# Side-chain swaps in an antibody Fv against a Planococcus molybdate metabolism regulator

The target was the molybdate metabolism regulator from Planococcus, possibly a single domain of it.

Target sequence: MEKSLVCITAYSNKFWKIKAQGNVFIVLYGKIGSGGSVNTKEFPSEELCLKEAYKLIDSKLKKGYRESDQEEEWSSRFSQKLDNLK

Starting Fv, numbered sequentially along each chain: VH: QVQLVQSGGEVKKPGASVKVSCKASGYTFTNADISWVRQAPGQGLEWMGWIDANDGLINYEQKFQGRVTMTTDTSTGTAYMELRSLTSDDTAVYYCARELDLQFVPNYTDGFDVWGQGTTVTVSS VL: DIQLTQSPDSLAVSLGERATINCKSSQSLLRSGSGLNRLAWYQQKPGQPPKLLIYWASTRASGVPDRFSGSGSGTDFTLTISSLQAEDVAVYYCQQLYRPPWTFGGGTKVDIK

Predicted structure:
């Protein structure tokens, strides 16, 4: 499961991306055009991981983030961080 | 211990402005939003707006748009709410309240889990 | 804007008896992705700030006694105090956190009969 969000307003120019795979999700976030920051969380099950991931997506949507199709840097950073966790 | 401590009560004349402070302690200030909620005497709760302490993103309730300014000072962990052009209808207790950012808190709670003690603002002619 | 209507406006209940407070939303508060209802309940005693009791419609906040429970989904929600205690005399508010502006119900005053 994977989602990419942006928050672009008069006062904001931010991205927020999440990928959940197995019992782990990784979040990449920051100012658009920057390298961003990474947050990783592991869960006892895939079911709980997906449930918690959707809670986070929901919290960002309520703050004015909306879906985006930005892909370029995500896979490289995600793969590197996932490898470091294993 | 997580706390929000507000500035003292104020008496203002119509047309004046008031600025209420809300000092946070016991948690990482940038991990939460600060909402401002007011309560007129004998009335219910009215949400005024929020500010994201991490990046300054704001959302004002339309009724207060143009009269309210919400700010933070991350160096002191303090949020501020300024309300301008006061009328007697603005007489209320003003609360600050914390809403945690779910991304950074492993045992997160949705909702306004910590409130300041309230600041009474009286507007009298 | 999402409107919340609480009923009753006031309620008198004997000690040890059940108190039931209703909150109706003008729109569904259910998020399909998370499956969570974005509704909270607060208790406010005179001269005090509100205190969070329930979030996500049915999850008790830390330190809240078991006699408090929340239920419901979509537009209809209920706060139940299973055995009223003297310290439960307060005004209770529901709040929606589905989308801004964050609106509150009008409040329900609970007293001892």
């Amino acid at each position: 499961m994977e989602k990419s969000l942006v928050c672009i307003t008069a006062y904001s120019n931010k991205f927020w991306k999440i990928k959940a795979q197995g019992n782990v999700f990784i979040v990449l976030y920051g100012k658009i055009g920057s390298g961003g920051s990474v947050n990783t969380k592991e869960f006892p099950s895939e079911e709980l991981c997906l449930k918690e991931a959707y809670k986070l997506i929901d919290s960002k949507l309520k703050k004015g983030y909306r879906e985006s199709d930005q892909e370029e840097e995500w896979s490289s950073r995600f793969s590197q961080k996932l490898d470091n966790l294993k | 211990q997580v706390q929000l401590v507000q500035s003292g009560g104020e008496v203002k004349k119509p047309g004046a402005s008031v600025k209420v402070s809300c000092k946070a302690s016991g948690y990482t200030f940038t991990n939460a939003d600060i909402s401002w909620v007011r309560q007129a005497p004998g009335q219910g709760l009215e949400w005024m707006g929020w500010i994201d302490a991490n990046d300054g993103l704001i959302n004002y309730e339309q009724k207060f748009q143009g009269r309210v300014t919400m700010t933070t000072d991350t160096s002191t962990g303090t949020a501020y709410m300024e309300l301008r052009s006061l009328t007697s209808d603005d007489t209320a207790v003003y609360y600050c309240a914390r809403e945690l950012d779910l991304q950074f808190v492993p045992n997160y709670t949705d909702g306004f889990d910590v409130w300041g003690q309230g600041t009474t603002v009286t507007v009298s002619s | 804007d999402i409107q919340l209507t609480q009923s009753p406006d006031s309620l008198a209940v004997s000690l040890g008896e059940r108190a039931t407070i209703n909150c109706k939303s003008s729109q569904s508060l259910l998020r399909s992705g998370s499956g969570l209802n974005r509704l909270a309940w607060y208790q406010q005693k005179p001269g005090q700030p509100p205190k969070l009791l329930i979030y996500w419609a049915s999850t008790r906040a830390s330190g809240v006694p078991d006699r408090f429970s929340g239920s419901g989904s979509g537009t209809d929600f209920t706060l139940t105090i299973s055995s009223l205690q003297a310290e439960d005399v307060a005004v209770y508010y529901c709040q929606q956190l589905y989308r801004p502006p964050w609106t509150f119900g009008g409040g329900t005053k609970v007293d001892i009969k």

All structures and binding outcomes below were predicted by computer, and none was measured.

## CDR-L1 and the heavy-chain loops

The first mutant changed VL Ser34 to Met, and predicted binding diminished. In the starting template, this CDR-L1 serine lay against target Tyr54 and Lys55 and hydrogen-bonded to Asp58, all in a helix. The mutant could not be placed reliably on the target. Methionine is longer and has no hydroxyl, so it may have crowded the helix while giving up the hydrogen bond.

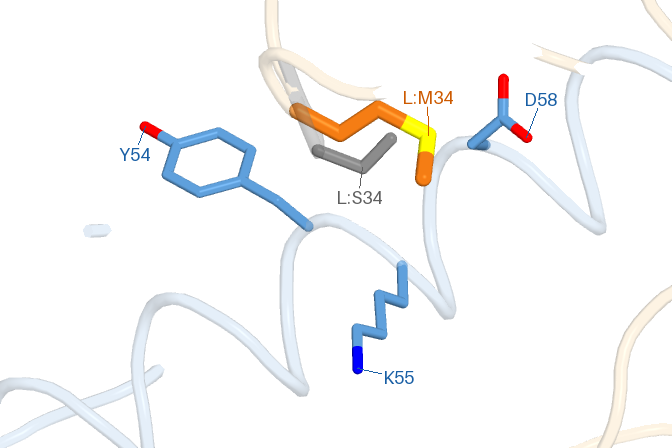
VL Ser34 to Met near target Tyr54, Lys55 and Asp58, with the old side chain gray, the new one orange and target residues blue. Dashes in these pictures mark polar contacts in a single prediction; only those that persist from model to model count as bonds in the text.

As a variant of the template, VH Phe104 to Leu was a weaker predicted binder. The phenylalanine, in CDR-H3, had rested against Tyr29 on a target strand, and the mutant had no dependable pose. Leucine is also hydrophobic, which suggested that the ring's size or flat shape mattered.

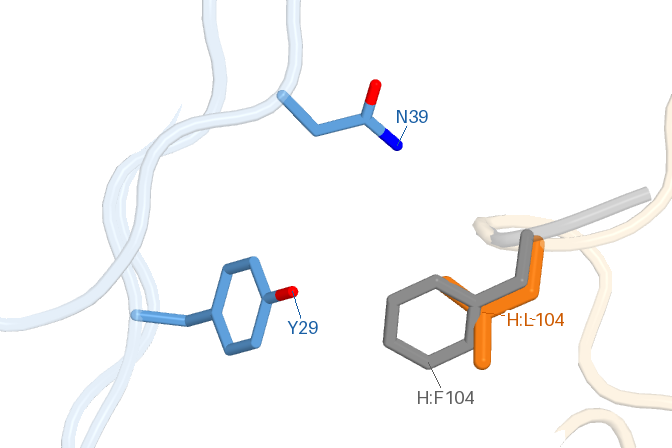
VH Phe104 to Leu beside target Tyr29 and Asn39.

VH Asp55 to Ser was expected to make binding weaker. This CDR-H2 aspartate had formed a salt bridge with target Lys14, another strand residue. A neutral serine cannot pair charges with lysine, which probably explained why the modelled complex became uncertain.

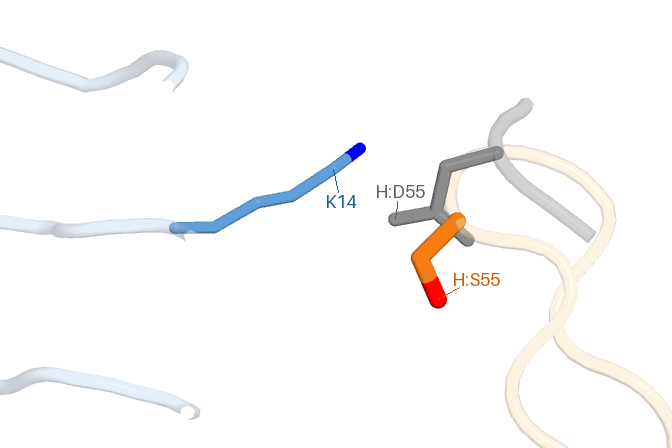
VH Asp55 to Ser beside target Lys14.

Together, VH Phe104 to Val, VH Pro106 to Asp and VL Arg31 to His amounted to a predicted downgrade. VH Phe104 had contacted target Tyr29 and VL Arg31 had contacted target Asp58, while VH Pro106 had no steady partner. No trustworthy pose emerged. Removing the ring again was a plausible cause, but the swaps could not be separated.

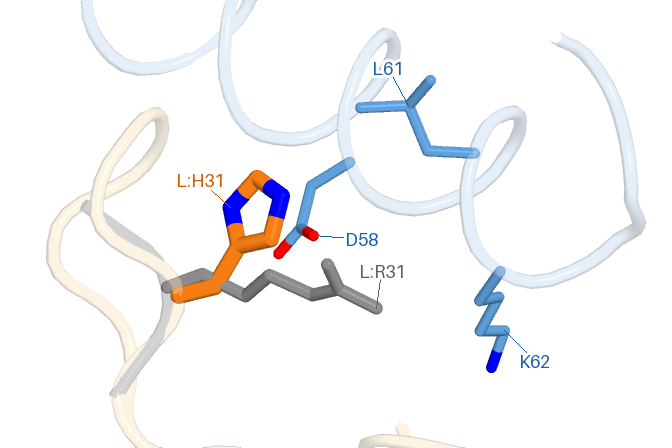
VL Arg31 to His near target Asp58, Leu61 and Lys62, with the mutant laid onto the earlier design's pose.

## Around the target helix

The next mutant changed VH Leu102 to Ile, and predicted binding was preserved. Contact at this CDR-H3 position moved from target Ser59 to Lys55 and Leu56, and VL Arg38 gained packing against target Asp58. The two equally sized hydrophobic side chains appeared interchangeable, and the template kept leucine.

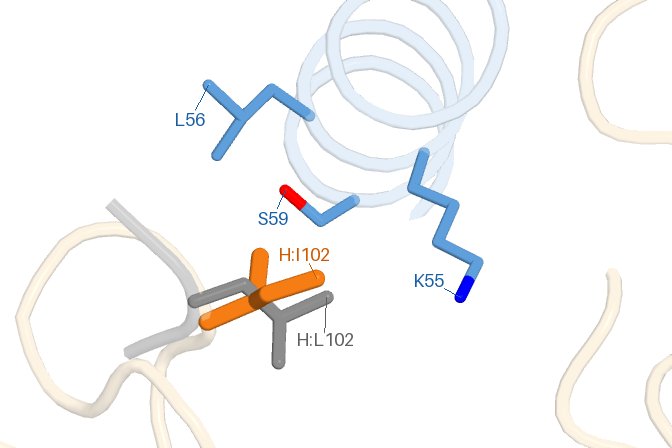
VH Leu102 to Ile with target Lys55, Leu56 and Ser59.

VL Leu36 to Asp gave a weaker binder in the model. The CDR-L1 leucine had leaned on target Lys55, and the mutant did not settle into a clear position. Although aspartate could in principle attract the lysine, nonpolar contact with its hydrocarbon stem may have been more useful here.

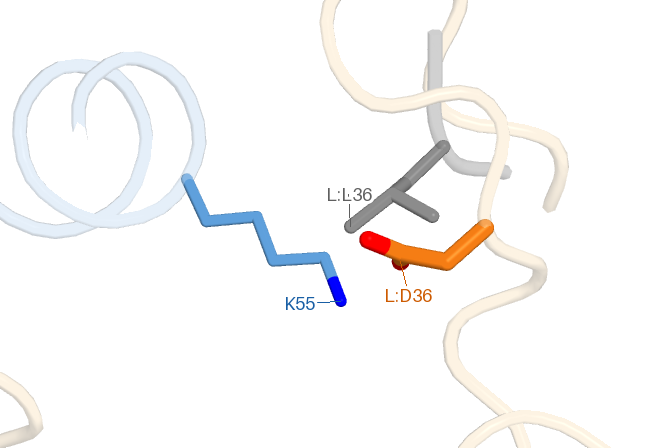
VL Leu36 to Asp beside target Lys55.

VL Leu36 to Pro was also expected to weaken binding. The leucine's contact with target Lys55 again gave way to an unresolved complex. Proline is nonpolar, but it reaches less far and constrains the backbone, and either property could have hurt.

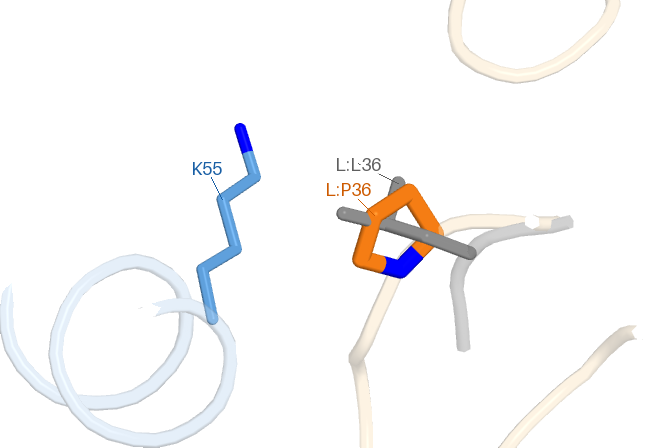
VL Leu36 to Pro beside target Lys55.

VL Trp56 to Asp was a neutral swap for predicted binding. The CDR-L2 tryptophan had lain against target Lys55, whereas aspartate only grazed it. The large ring therefore seemed dispensable, although the template was left unchanged.

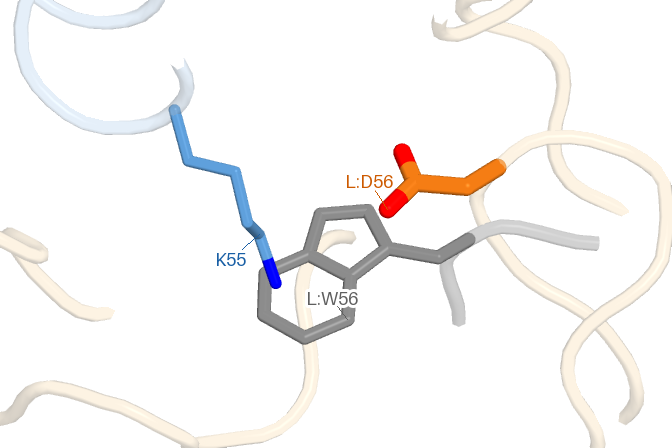
VL Trp56 to Asp beside target Lys55.

One mutant combined VH Glu99 to Trp, VH Tyr108 to Leu and VL Arg31 to Asn, and predicted binding fell. VH Glu99 had formed a salt bridge with target Lys62, VH Tyr108 had brushed target Glu52, and VL Arg31 had met target Asp58. The mutant's placement was uncertain. Losing the salt bridge may have contributed, but no swap was isolated.

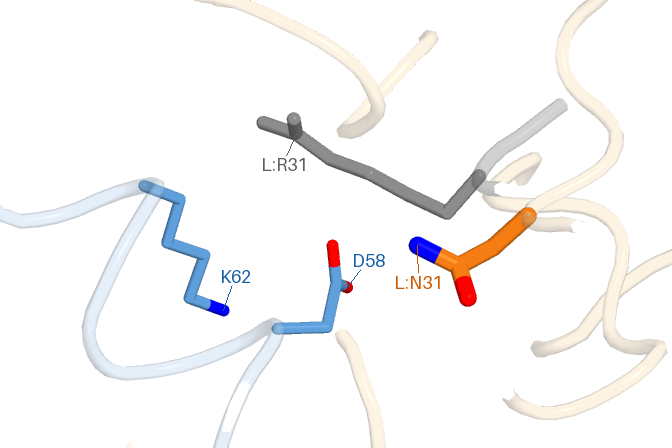
VL Arg31 to Asn near target Asp58 and Lys62.

Relative to the template, VH Leu102 to Val was a poorer predicted binder. Leucine had contacted target Ser59, and valine yielded no reliable complex. Because isoleucine branches in the same way and had been tolerated, valine's shorter reach was the likelier problem.

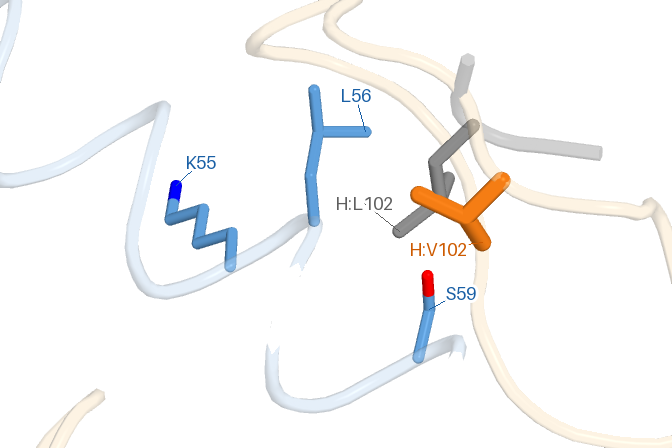
VH Leu102 to Val with target Lys55, Leu56 and Ser59.

The model indicated that VL Leu36 to His would make binding weaker. It found no convincing arrangement once the leucine beside target Lys55 was gone. Taken with aspartate and proline, this polar ring pointed to a preference for an extended aliphatic side chain.

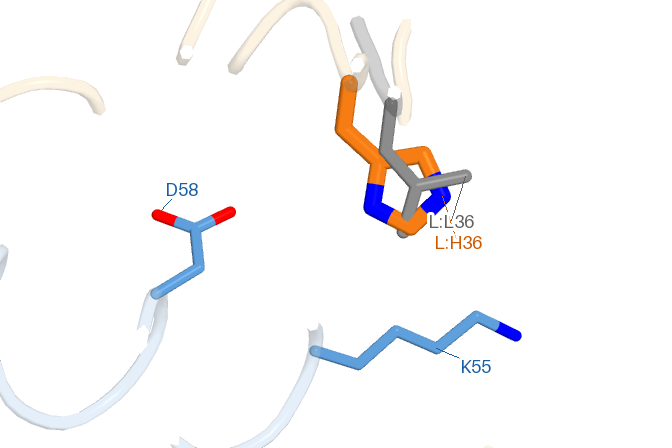
VL Leu36 to His near target Lys55 and Asp58.

## CDR-H2 and the strand around target Lys14

VH Leu57 to Glu was a predicted upgrade and became the template. Leucine had made only glancing contact with target Cys7, Thr9, Ser12, Lys14 and Lys63, and glutamate lightly touched Ser12 and Lys14. Elsewhere, VL Arg31 gained contact with target Leu61, and VL Ser34 lost contact with target Lys55. These small shifts did not clearly explain the gain, although a negative charge plausibly suited the nearby lysines.

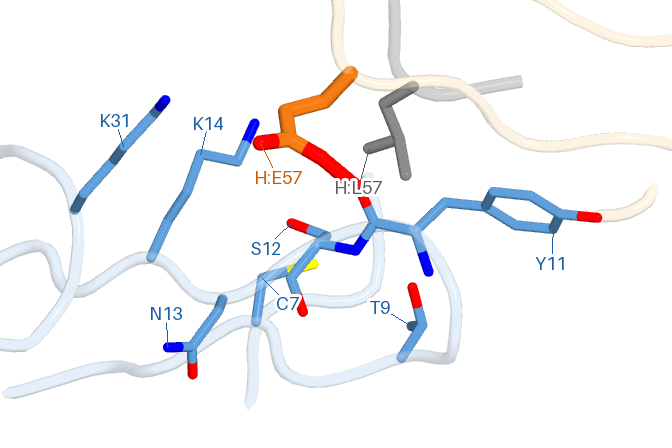
VH Leu57 to Glu among target residues including Tyr11, Ser12 and Lys14.

## The light chain at target Asp58 and Lys62

The following mutant carried VH Leu102 to Ile, VL Arg31 to Lys and VL Arg38 to Phe, and predicted binding was greatly enhanced. All three were carried forward. VH Leu102, by then against target Lys55 and Leu56, gave way to an isoleucine against Leu56 and Ser59. VL Arg31 had contacted target Asp58 and Leu61 and hydrogen-bonded to the Leu61 backbone, whereas lysine lay along Asp58 and Lys62. VL Arg38 had held its positive charge close to target Lys62, and phenylalanine instead covered both Asp58 and Lys62.

Target Lys63 traded its salt bridge with VH Asp52 for one with VH Glu99 and gained contact with VL Trp102. VL Ser34 regained target Lys55. Relief of charge repulsion was a plausible reason for the gain, and isoleucine alone had been neutral in the earlier template, but neither VL swap was tested separately.

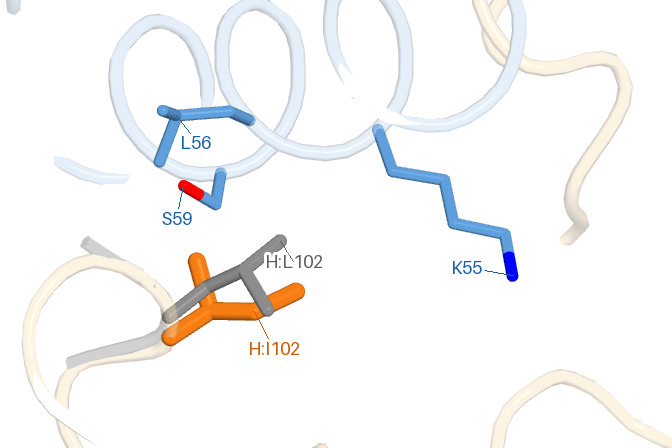
VH Leu102 to Ile, one of this mutant's swaps, with target Lys55, Leu56 and Ser59.

As a variant of this template, VL Tyr98 to Glu was an equally effective predicted binder and was not retained. Both side chains at this CDR-L3 position only skimmed target Lys62. The added charge was probably too peripheral to help.

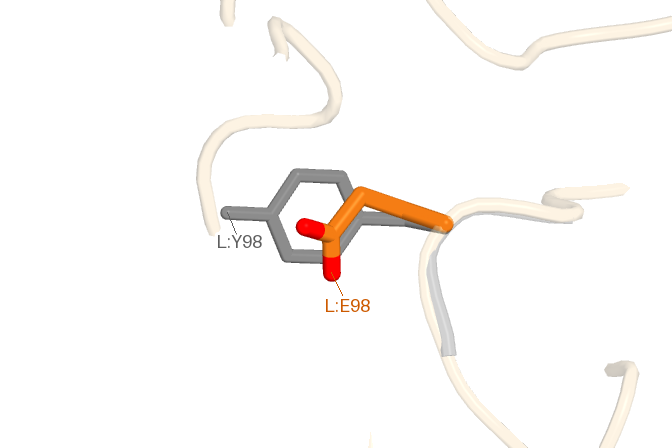
VL Tyr98 to Glu, with no target residue close enough to be drawn.

## CDR-H3 and the neighboring light-chain loops

VH Tyr108 to Gln was expected to make binding stronger, and it entered the template. Tyrosine had hydrogen-bonded to target Lys41, while glutamine made only slight contact with target Leu56. VH Pro106 came to rest against target Phe25, and VH Phe104 left target Tyr29. The glutamine's own contacts did not account for the gain, so removing the bulky ring may have let the loop settle differently.

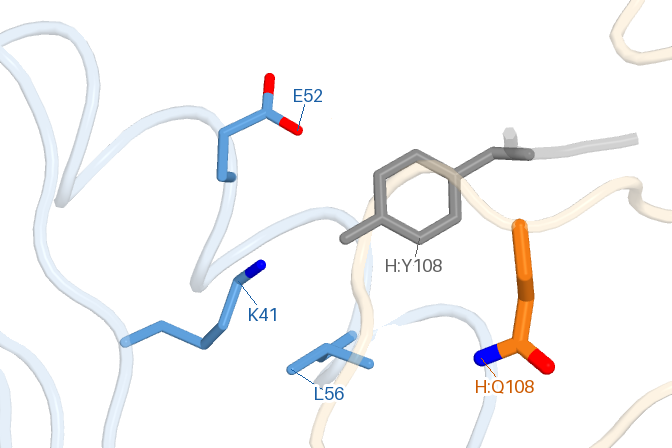
VH Tyr108 to Gln near target Lys41, Glu52 and Leu56.

Combining VH Gln103 to Ile, VL Trp56 to His and VL Trp102 to Glu was a large predicted downgrade. VH Gln103 had contacted target Trp16 and Tyr29, with a backbone hydrogen bond to Trp16 and another hydrogen bond to Lys60. Isoleucine made neither bond, although it added contacts with target Val27 and Leu56. VL His56 sat more closely against target Lys55 than tryptophan had, and VL Glu102 replaced ring packing against target Lys62 with a salt bridge.

CDR-H2 also shifted. VH Asp52 switched from target Lys14 to Lys63, and VH Glu57 and Ile58 lost target Ser12 and Tyr11. New contacts from VH Trp50 to target Lys62 and from VH Ile102 to target Lys55 did not compensate. The lost hydrogen bonds may have mattered, but no single swap could be blamed.

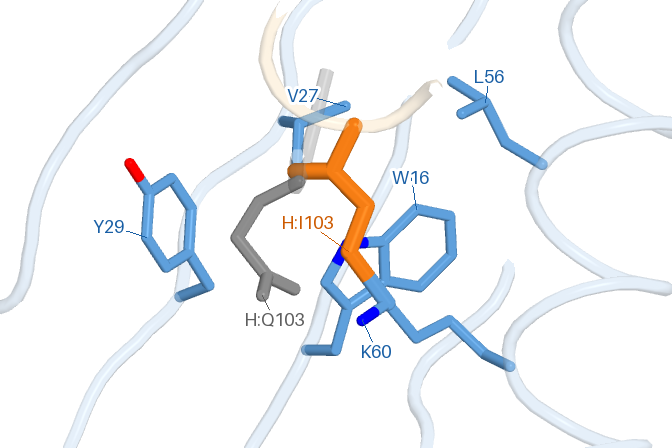
VH Gln103 to Ile with target Trp16, Val27, Tyr29, Leu56 and Lys60.

Another mutant changed VL Ser34 to Asn, and predicted binding diminished sharply. Serine had nestled against target Lys55 and Asp58, hydrogen-bonding to Asp58 through both backbone and side chain. The mutant had no credible pose. Asparagine can also form hydrogen bonds, so this result and that for methionine suggested a tight site suited to a small hydroxyl side chain.

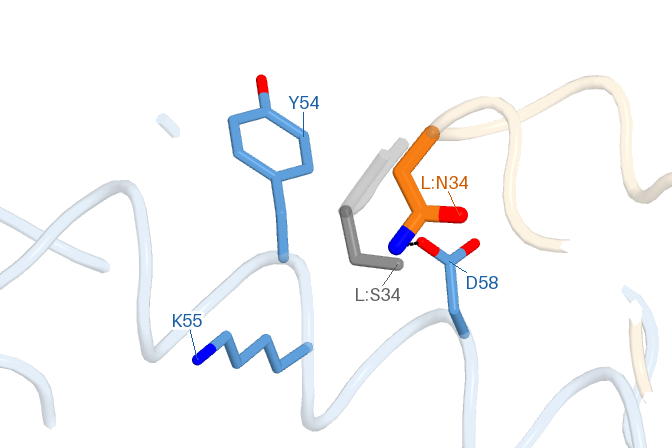
VL Ser34 to Asn near target Tyr54, Lys55 and Asp58.

## The whole interface

The best design carried VH Leu57 to Glu, Leu102 to Ile and Tyr108 to Gln, with VL Arg31 to Lys and Arg38 to Phe. Its predicted binding was far better than at the start, and its interface was modelled with confidence.

Final Fv: VH: QVQLVQSGGEVKKPGASVKVSCKASGYTFTNADISWVRQAPGQGLEWMGWIDANDGEINYEQKFQGRVTMTTDTSTGTAYMELRSLTSDDTAVYYCARELDIQFVPNQTDGFDVWGQGTTVTVSS VL: DIQLTQSPDSLAVSLGERATINCKSSQSLLKSGSGLNFLAWYQQKPGQPPKLLIYWASTRASGVPDRFSGSGSGTDFTLTISSLQAEDVAVYYCQQLYRPPWTFGGGTKVDIK

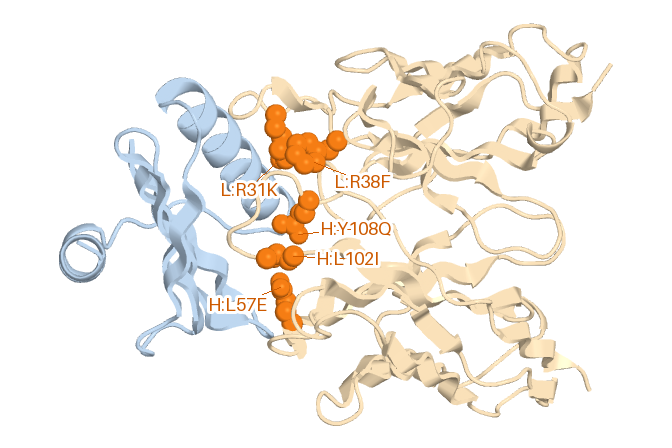
The final complex, with the target pale blue, the binder pale orange and side chains that differ from the start as orange spheres.

The predictions favored acidic partners for the target's lysines. VH Asp52, Asp55 and Glu57 paired with target Lys14, and VH Asp101 with target Lys60. VH Glu99 and Asp110 paired with target Lys62, and VH Asp33 and Glu99 with target Lys63. Of these, only Asp55 and Glu57 were probed by single swaps.

Along the helix, the predictions favored a small hydroxyl at VL Ser34, an aliphatic side chain at VL Leu36, and leucine or isoleucine at VH 102. VL Lys31 and Phe38, favored as part of a combination, covered target Asp58 and Lys62 beside VL Trp102. On the strands, the best design kept a hydrogen-bonding VH Gln103 at target Trp16, an aromatic VH Phe104 against target Val27, Asn39 and Lys41, and VH Pro106 against target Phe25. Glutamine was preferred to tyrosine at VH 108, while VL 56 and 98 each tolerated an acidic swap.

The predictions argued against enlarging VL Ser34, shortening VH 102, removing the ring of VH Phe104 or neutralizing VH Asp55, and less directly against an arginine at VL 38 near target Lys62. They also gave no support to placing an acid beside every lysine, since at VL Leu36 nonpolar contact appeared to serve better.